Q: The target is a ketosteroid isomerase-like enzyme from Cyanophyceae: MNTEWQNRIQEYCEAWTTDSGCPNFDRLETFYAMDSDVVIYDSLPPLEGFTGFAQMRSIYPGLLRLTVSPNQDLQVKLLADGQVAVTAFTSHMAYRFEDGNEFKVNARHTDVWEKRNNQWLIVHEHPSTVINPSRIE

The starting nanobody is: QVQLQESGGGLVQPGGSLRLSCAASGSISDFLLIGWYRQPPGKQREWVATIFYDGTISYADSVKGRFAISRDNAKNTVYLQMNDLKPEDTAVYYCNAIRGLRVSWGQGTQVTVSS

Predicted starting complex, target first:
């Protein structure tokens, strides 16, 4: 049922959302596979991303604010007899930095999930964005 | 962690020109933005100009038409050409950059416009 996946994606986006400059990485850890070769691409320049959740956690700086607001367009495709899921959705994201700059982006999110011990874990993540930067006065 | 170093400040007479440089320790093609700010004596730091990674440029109203920001990706350097300088342009000028989710600042260069 797509309701379970809709709830999972909502909770995933909430775990990224922060007013304290740091996403809830303890909560996010429950969504990612801990394999050292999981590719997690970034949504802002330099667009390099991370290899492994531990790397992402270790170098993520504090922001003033990050908001991830998913749209109601989630698609889920099950593969490998229900052991792999590909999720696709779009979101509105907003970043606020300490120097007063704010960026709002529209993002497409593709995640590949693997079912391990009856839990869904991200094994590959690729967002793509259109960035329309502006200086906030 | 990106390191930024400003240079090119100095003493200049009203109506004169200066060119500030902001040298980066890494490739500036990777930056979301690089900007210039200034802190006049006894005042809060204020925004001057920004160049974004897509080439979009914005200026504060007080410098528009007199200042020009540009970049040289091969030299990992951003410039601020300041023309028709006025006493109110006297300040410490700072560059900053955003790369990924980190904001980095230079140490500043003094610009003094005085007769």
């Amino acid at each position: 049922m797509n309701t379970e996946w809709q709830n999972r994606i909502q909770e995933y986006c909430e775990a990224w959302t922060t007013d304290s400059g740091c996403p809830n990485f303890d909560r996010l850890e429950t969504f990612y596979a801990m394999d050292s070769d999981v590719v997690i691409y970034d949504s802002l320049p330099p667009l390099e991303g991370f290899t492994g959740f531990a790397q992402m956690r270790s170098i993520y700086p504090g922001l003033l604010r990050l908001t991830v607001s998913p749209n109601q367009d989630l698609q889920v495709k099950l593969l490998a007899d229900g052991q792999v899921a590909v999720t696709a959705f779009t979101s509105h994201m907003a970043y606020r930095f300490e120097d007063g700059n704010e960026f709002k982006v529209n993002a497409r999110h593709t995640d590949v999930w693997e079912k391990r011990n009856n839990q869904w874990l991200i094994v590959h993540e690729h967002p793509s964005t259109v960035i329309n930067p502006s200086r906030i006065e | 962690q990106v390191q930024l170093q400003e240079s090119g400040g100095g003493l200049v007479q009203p109506g004169g020109s200066l060119r500030l440089s902001c040298a980066a320790s890494g490739s500036i093609s990777d930056f979301l933005l690089i900007g210039w700010y200034r802190q006049p004596p006894g005042k809060q730091r204020e925004w001057v100009a920004t160049i974004f990674y897509d080439g979009t440029i914005s200026y504060a109203d007080s410098v528009k038409g007199r200042f020009a920001i540009s970049r040289d990706n091969a030299k990992n350097t951003v410039y601020l050409q300041m023309n028709d300088l006025k006493p109110e342009d006297t300040a410490v000028y700072y560059c900053n950059a955003i790369r990924g989710l980190r904001v980095s600042w230079g140490q500043g260069t003094q610009v003094t416009v005085s007769s």

Where does it sit?

A: Structures and binding effects here all come from computer prediction, not laboratory measurement. The site spans target strand residues Tyr95, Phe97, Asn101 and Phe103, and loops bearing Pro45, Pro46, Tyr60, Pro61 and the acids Glu48 and Asp99. Numbering runs sequentially, without an antibody scheme.

Q: What does Leu33Tyr + Thr50Gln + Tyr53Trp + Ser58Asp do to the nanobody?

A: Predicted affinity rises, making this the best design so far. In CDR1, Tyr33 keeps leucine's contacts with target Asn101 and Phe103, reaches Phe97, and hydrogen-bonds to Asp99 and Asn101. In CDR2, Gln50 also bonds to target Asn101, Asp58 bonds to the target's Arg135 backbone, and the larger Trp53 trades target Ile131 for Leu44, Thr129 and Pro133. No single mutation can take the credit.

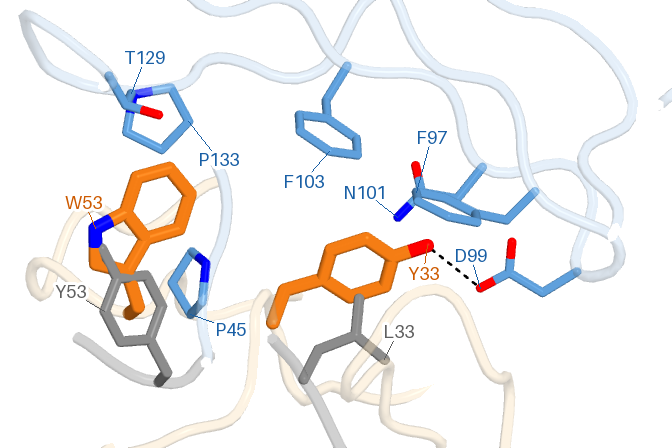
Leu33Tyr and Tyr53Trp near target Pro45, Phe97 and Asn101, with old side chains gray, new ones orange and target residues blue. Dashes in these pictures mark polar contacts in a single prediction; the text follows the consensus of the predictions, so the two can differ.

Q: Building on that, what about Tyr33Asp + Asp54Pro?

A: Predicted binding is reduced. Asp33 still bonds to target Asn101, but loses Phe97 and brings negative charge beside Asp99, probably an unfavorable pairing. Pro54 gives up the contact with target Pro133.

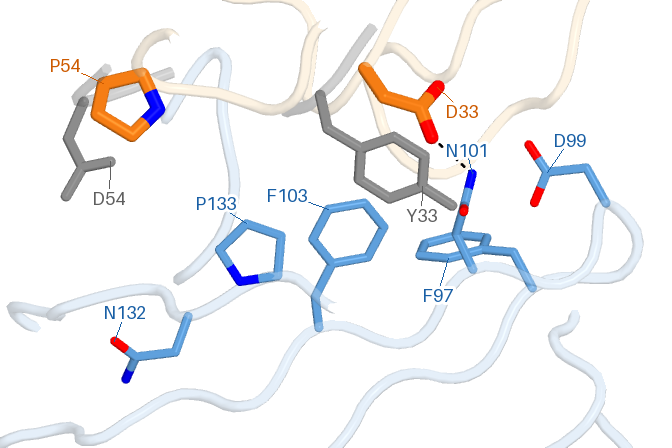
Tyr33Asp and Asp54Pro with target Phe97, Asp99 and Pro133.

Q: And Gln50Asp + Arg99Val + Leu101Glu + Arg102Met?

A: Predicted affinity falls sharply. The variant cannot be placed reliably, so only the old contacts offer clues. In CDR3, Arg99 forms a salt bridge with target Glu48, which valine cannot do. Leu101 lies against target Tyr60, Pro61, Leu63 and Phe97, a greasy patch unlikely to welcome glutamate.

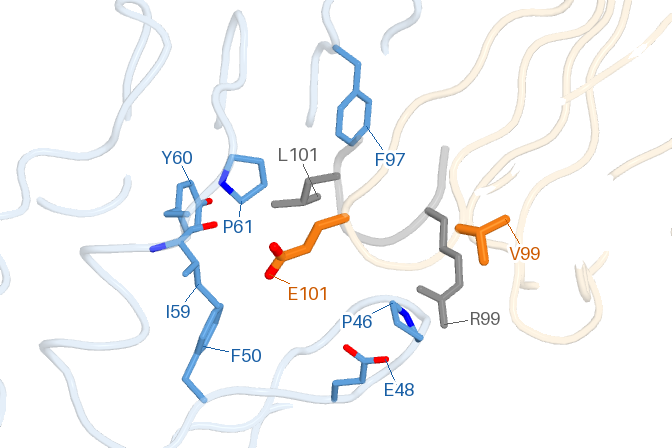
Leu101Glu and Arg99Val overlaid on the earlier pose, near target Glu48, Tyr60 and Phe97.

Q: How does Phe31Tyr + Tyr33Phe + Asp54Ser + Asp58Gly fare?

A: Predicted binding is greatly reduced. Lacking the hydroxyl, Phe33 loses the hydrogen bonds to target Asp99 and Asn101, along with the Phe97 and Phe103 contacts. Gly58 drops the bond to target Arg135. The hydroxyl may help position the ring, though the accompanying mutations blur that inference.

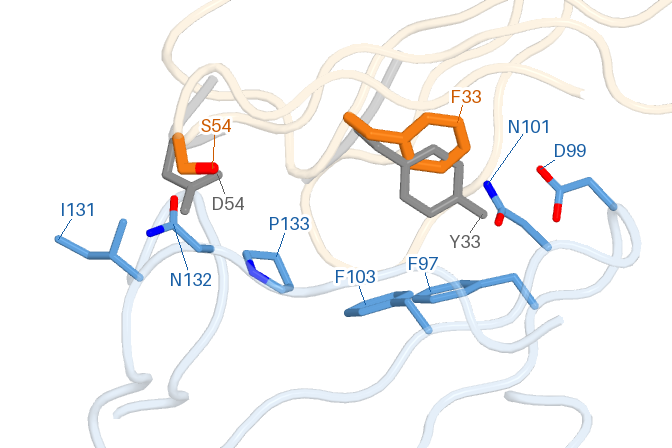
Tyr33Phe and Asp54Ser with target Asp99, Asn101 and Pro133.

Q: What about Trp53Tyr + Arg99Val + Arg102Met + Val103His?

A: There is a large fall in predicted affinity, with no dependable pose. Shrinking the ring that covers target Leu44 and Pro45 could contribute, as could removing the salt bridge to target Glu48.

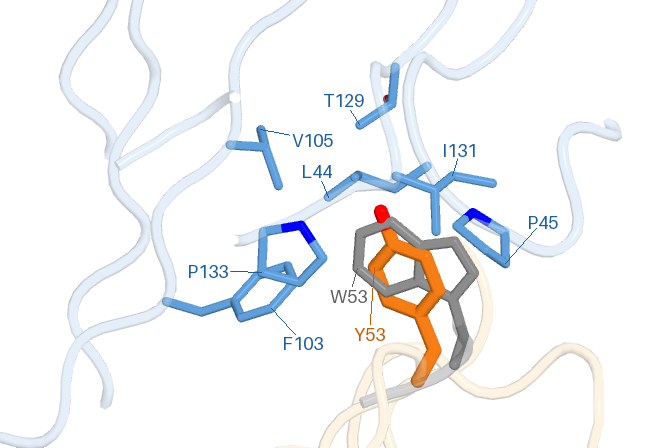
Trp53Tyr with target Leu44, Pro45, Thr129 and Pro133.

Q: And Leu32Ile + Gly100Arg?

A: Predicted binding is improved, and both mutations carry forward. Ile32 touches target Leu44, Phe97 and Phe103, just as leucine does. Where Gly100 only grazes the surface, Arg100 rests on target Pro46 and pairs with Glu48. That added charge pairing is a plausible cause, though it is not tested alone.

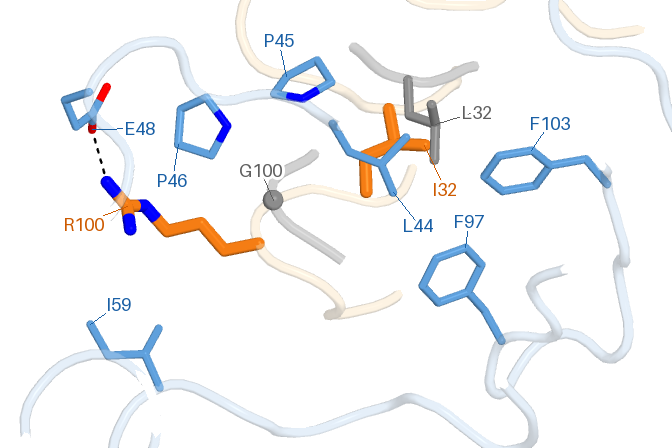
Leu32Ile and Gly100Arg with target Leu44, Pro46, Glu48 and Phe97.

Q: What comes of Ser29Leu + Phe52Thr + Asp54Val + Asn96Asp?

A: Predicted affinity rises, so this becomes the best design so far. The contacts do not readily explain it. Leu29 and Val54 only brush the target, Thr52 keeps target Phe103 but loses Pro133, and Asp96 exchanges a hydrogen bond to target Asp99 for a nearby like charge. Binder framework residue Tyr37 does gain contact with that acid, including a hydrogen bond, which may compensate.

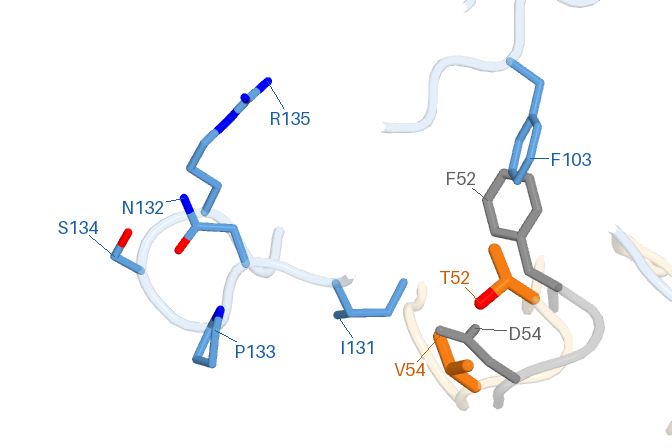
Phe52Thr and Asp54Val with target Phe103, Ile131 and Pro133.

Q: How about Asp30Ala + Tyr33Asn?

A: Predicted binding is much reduced, and the placement is uncertain. Asparagine is probably too small to reproduce tyrosine's aromatic packing and hydrogen bonds, while Ala30 shortens a side chain that meets target Pro46.

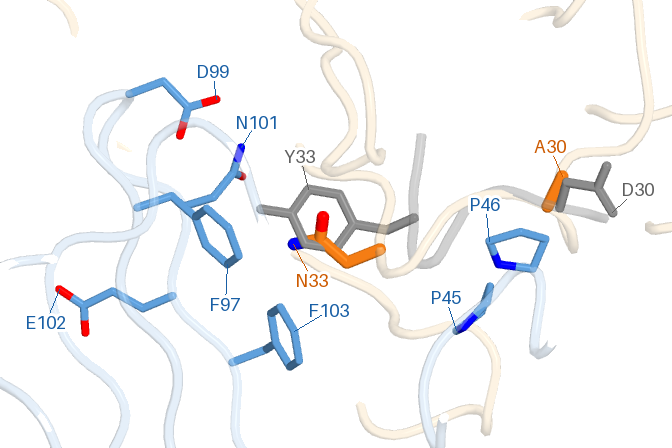
Tyr33Asn and Asp30Ala with target Pro46, Phe97 and Asn101.

Q: And Asp30Tyr + Val54Phe?

A: Predicted affinity falls steeply. Tyr30 still meets target Pro46, and Phe54 settles against target Val105, Thr129 and Ile131. However, binder Tyr33, Tyr37 and Trp53 lose their packing against target Phe103, Asp99 and Thr129, respectively. The added bulk may unsettle more useful contacts.

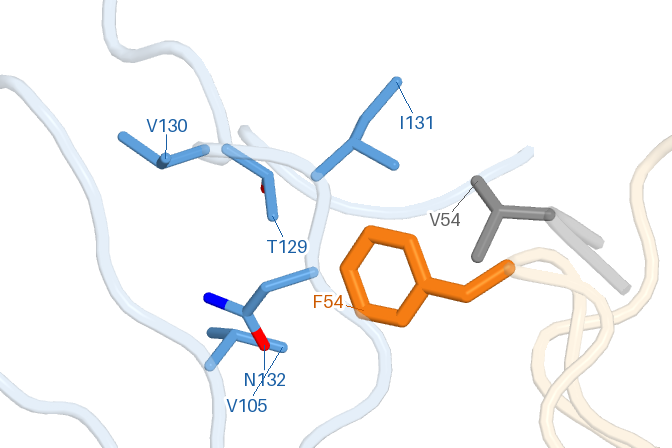
Val54Phe with target Val105, Thr129 and Ile131.

Q: What does Ile32Phe + Trp53Leu do?

A: It strongly reduces predicted binding. Phe32 adds target Pro45 and Pro133, but Leu53 retains only Pro45, surrendering tryptophan's contacts with target Leu44, Phe103 and Thr129. Binder Tyr33 also loses its bond to target Asn101. A ring at 32 apparently cannot substitute for one at 53.

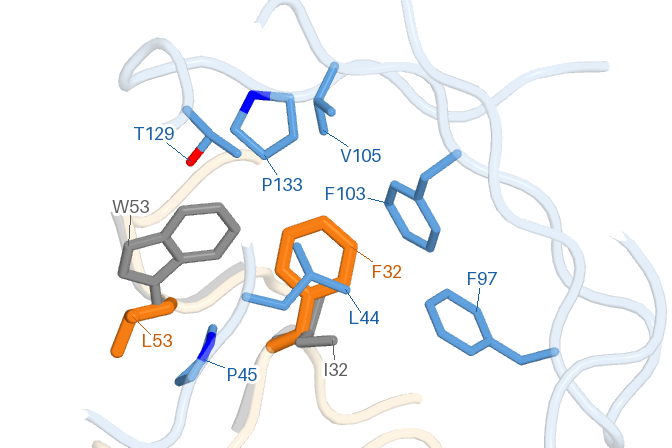
Ile32Phe and Trp53Leu with target Leu44, Pro45, Phe103 and Thr129.

Q: What about Ile57His + Ile98Tyr?

A: Predicted affinity falls a long way, and no trustworthy pose emerges. Ile57 has no consistent target partner, whereas Ile98 leans on target Phe97, so crowding by the larger tyrosine is one possibility.

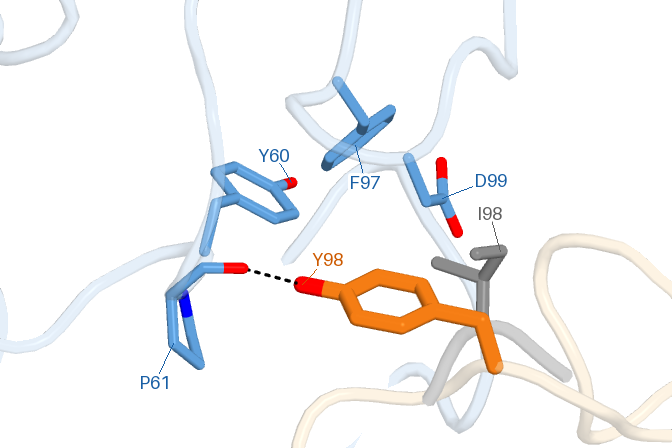
Ile98Tyr with target Tyr60, Pro61, Phe97 and Asp99.

Q: And Asp30Glu + Tyr33Ile + Gly55Gln + Arg102Tyr?

A: Predicted binding is heavily reduced, and the nanobody shifts. Ile33 preserves packing against target Phe97, Asn101 and Phe103, but its side chain cannot hydrogen-bond. Tyr102 loses arginine's bond to the target's Ile59 backbone. Those missing polar links may matter.

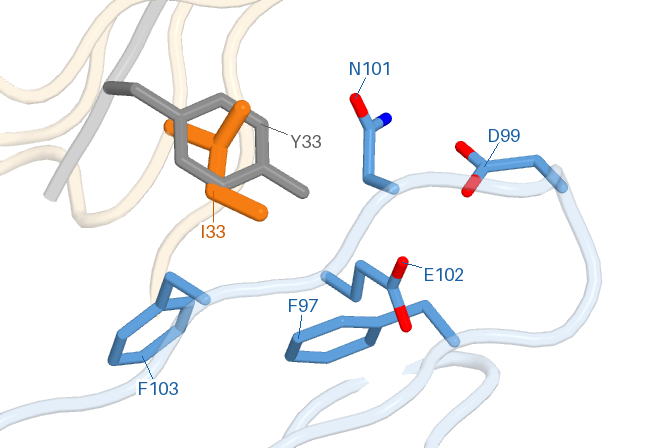
Tyr33Ile with target Phe97, Asp99, Asn101 and Phe103.

Q: How does Arg100Gly + Leu101Ala fare?

A: Predicted affinity falls. Gly100 forfeits the salt bridge to target Glu48. Ala101 keeps target Tyr60 and picks up Gly62, but loses Pro61, Tyr95 and Phe97, presumably leaving that hydrophobic patch underfilled.

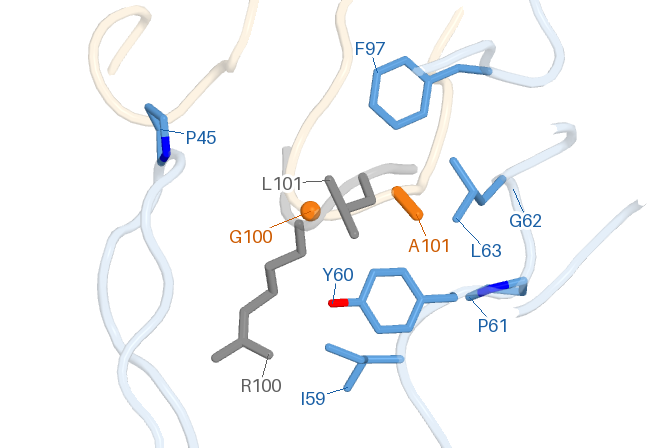
Leu101Ala and Arg100Gly with target Pro45, Tyr60, Pro61 and Phe97.

Q: What about Phe31Gly + Asp96Tyr?

A: A large reduction in predicted binding follows, without a reliable pose. The old contacts leave it unexplained: Phe31 only skims target Pro45, and replacing Asp96 removes a like charge near target Asp99. Altered loop shape is a guess.

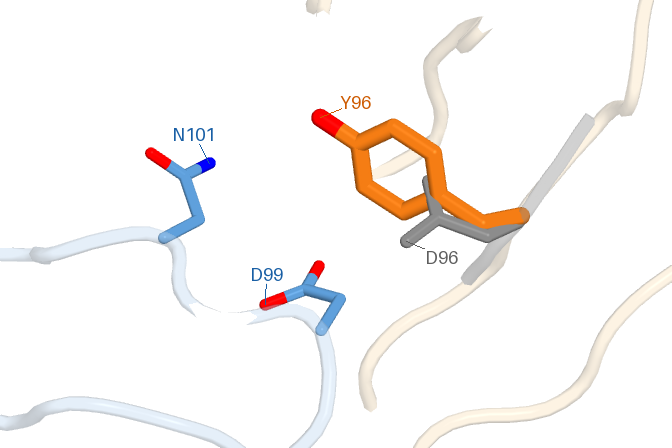
Asp96Tyr overlaid on the earlier pose, near target Asp99 and Asn101.

Q: And Leu29Trp + Leu101Ile?

A: Predicted affinity falls sharply, leaving the pose unresolved. Isoleucine branches closer to the backbone and may fit poorly among target Tyr60, Pro61, Tyr95 and Phe97. Bulky Trp29, replacing a residue at the interface's edge, could equally be responsible.

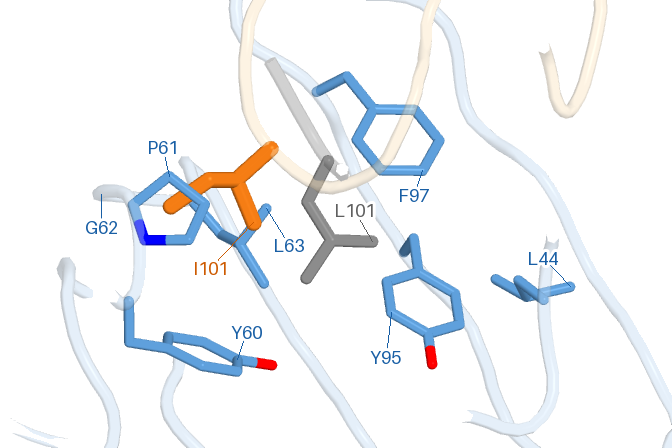
Leu101Ile overlaid on the earlier pose, near target Tyr60, Tyr95 and Phe97.

Q: Which design comes out best overall?

A: The one carrying Ser29Leu + Leu32Ile + Leu33Tyr + Thr50Gln + Phe52Thr + Tyr53Trp + Asp54Val + Ser58Asp + Asn96Asp + Gly100Arg. Its predicted binding is greatly improved over the start, with moderate confidence in the modelled interface. Its sequence is: QVQLQESGGGLVQPGGSLRLSCAASGSILDFIYIGWYRQPPGKQREWVAQITWVGTIDYADSVKGRFAISRDNAKNTVYLQMNDLKPEDTAVYYCDAIRRLRVSWGQGTQVTVSS

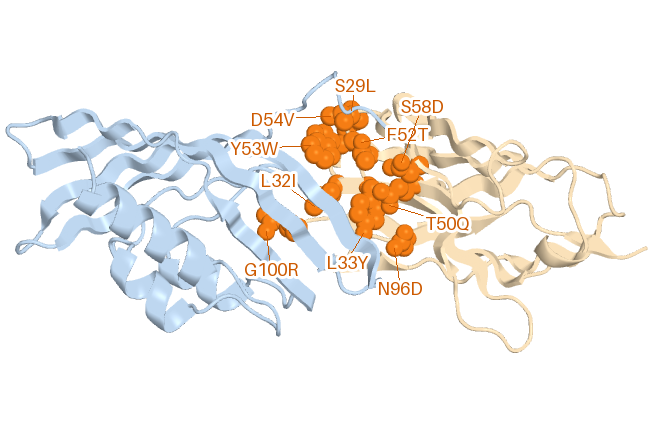
The final complex, with the target pale blue, the binder pale orange and side chains that differ from the start as orange spheres.

Q: What does this target want from a binder?

A: The predictions favor hydrophobic packing edged with polar partners. Binder Tyr33 supplies both, touching target Phe97 and Phe103 while bonding to Asp99 and Asn101, supported by binder Tyr37 and Gln50. They also favor a broad aromatic at binder position 53, aliphatic side chains at 32, 98 and 101 around target Phe97, and arginines at 99 and 100 facing target Glu48.

They disfavor variants that replace binder Tyr33 or Leu101, shrink Trp53, remove those arginines, or put aromatic rings at 54, 96 or 98. Since every variant combines mutations, each single-position preference remains an inference.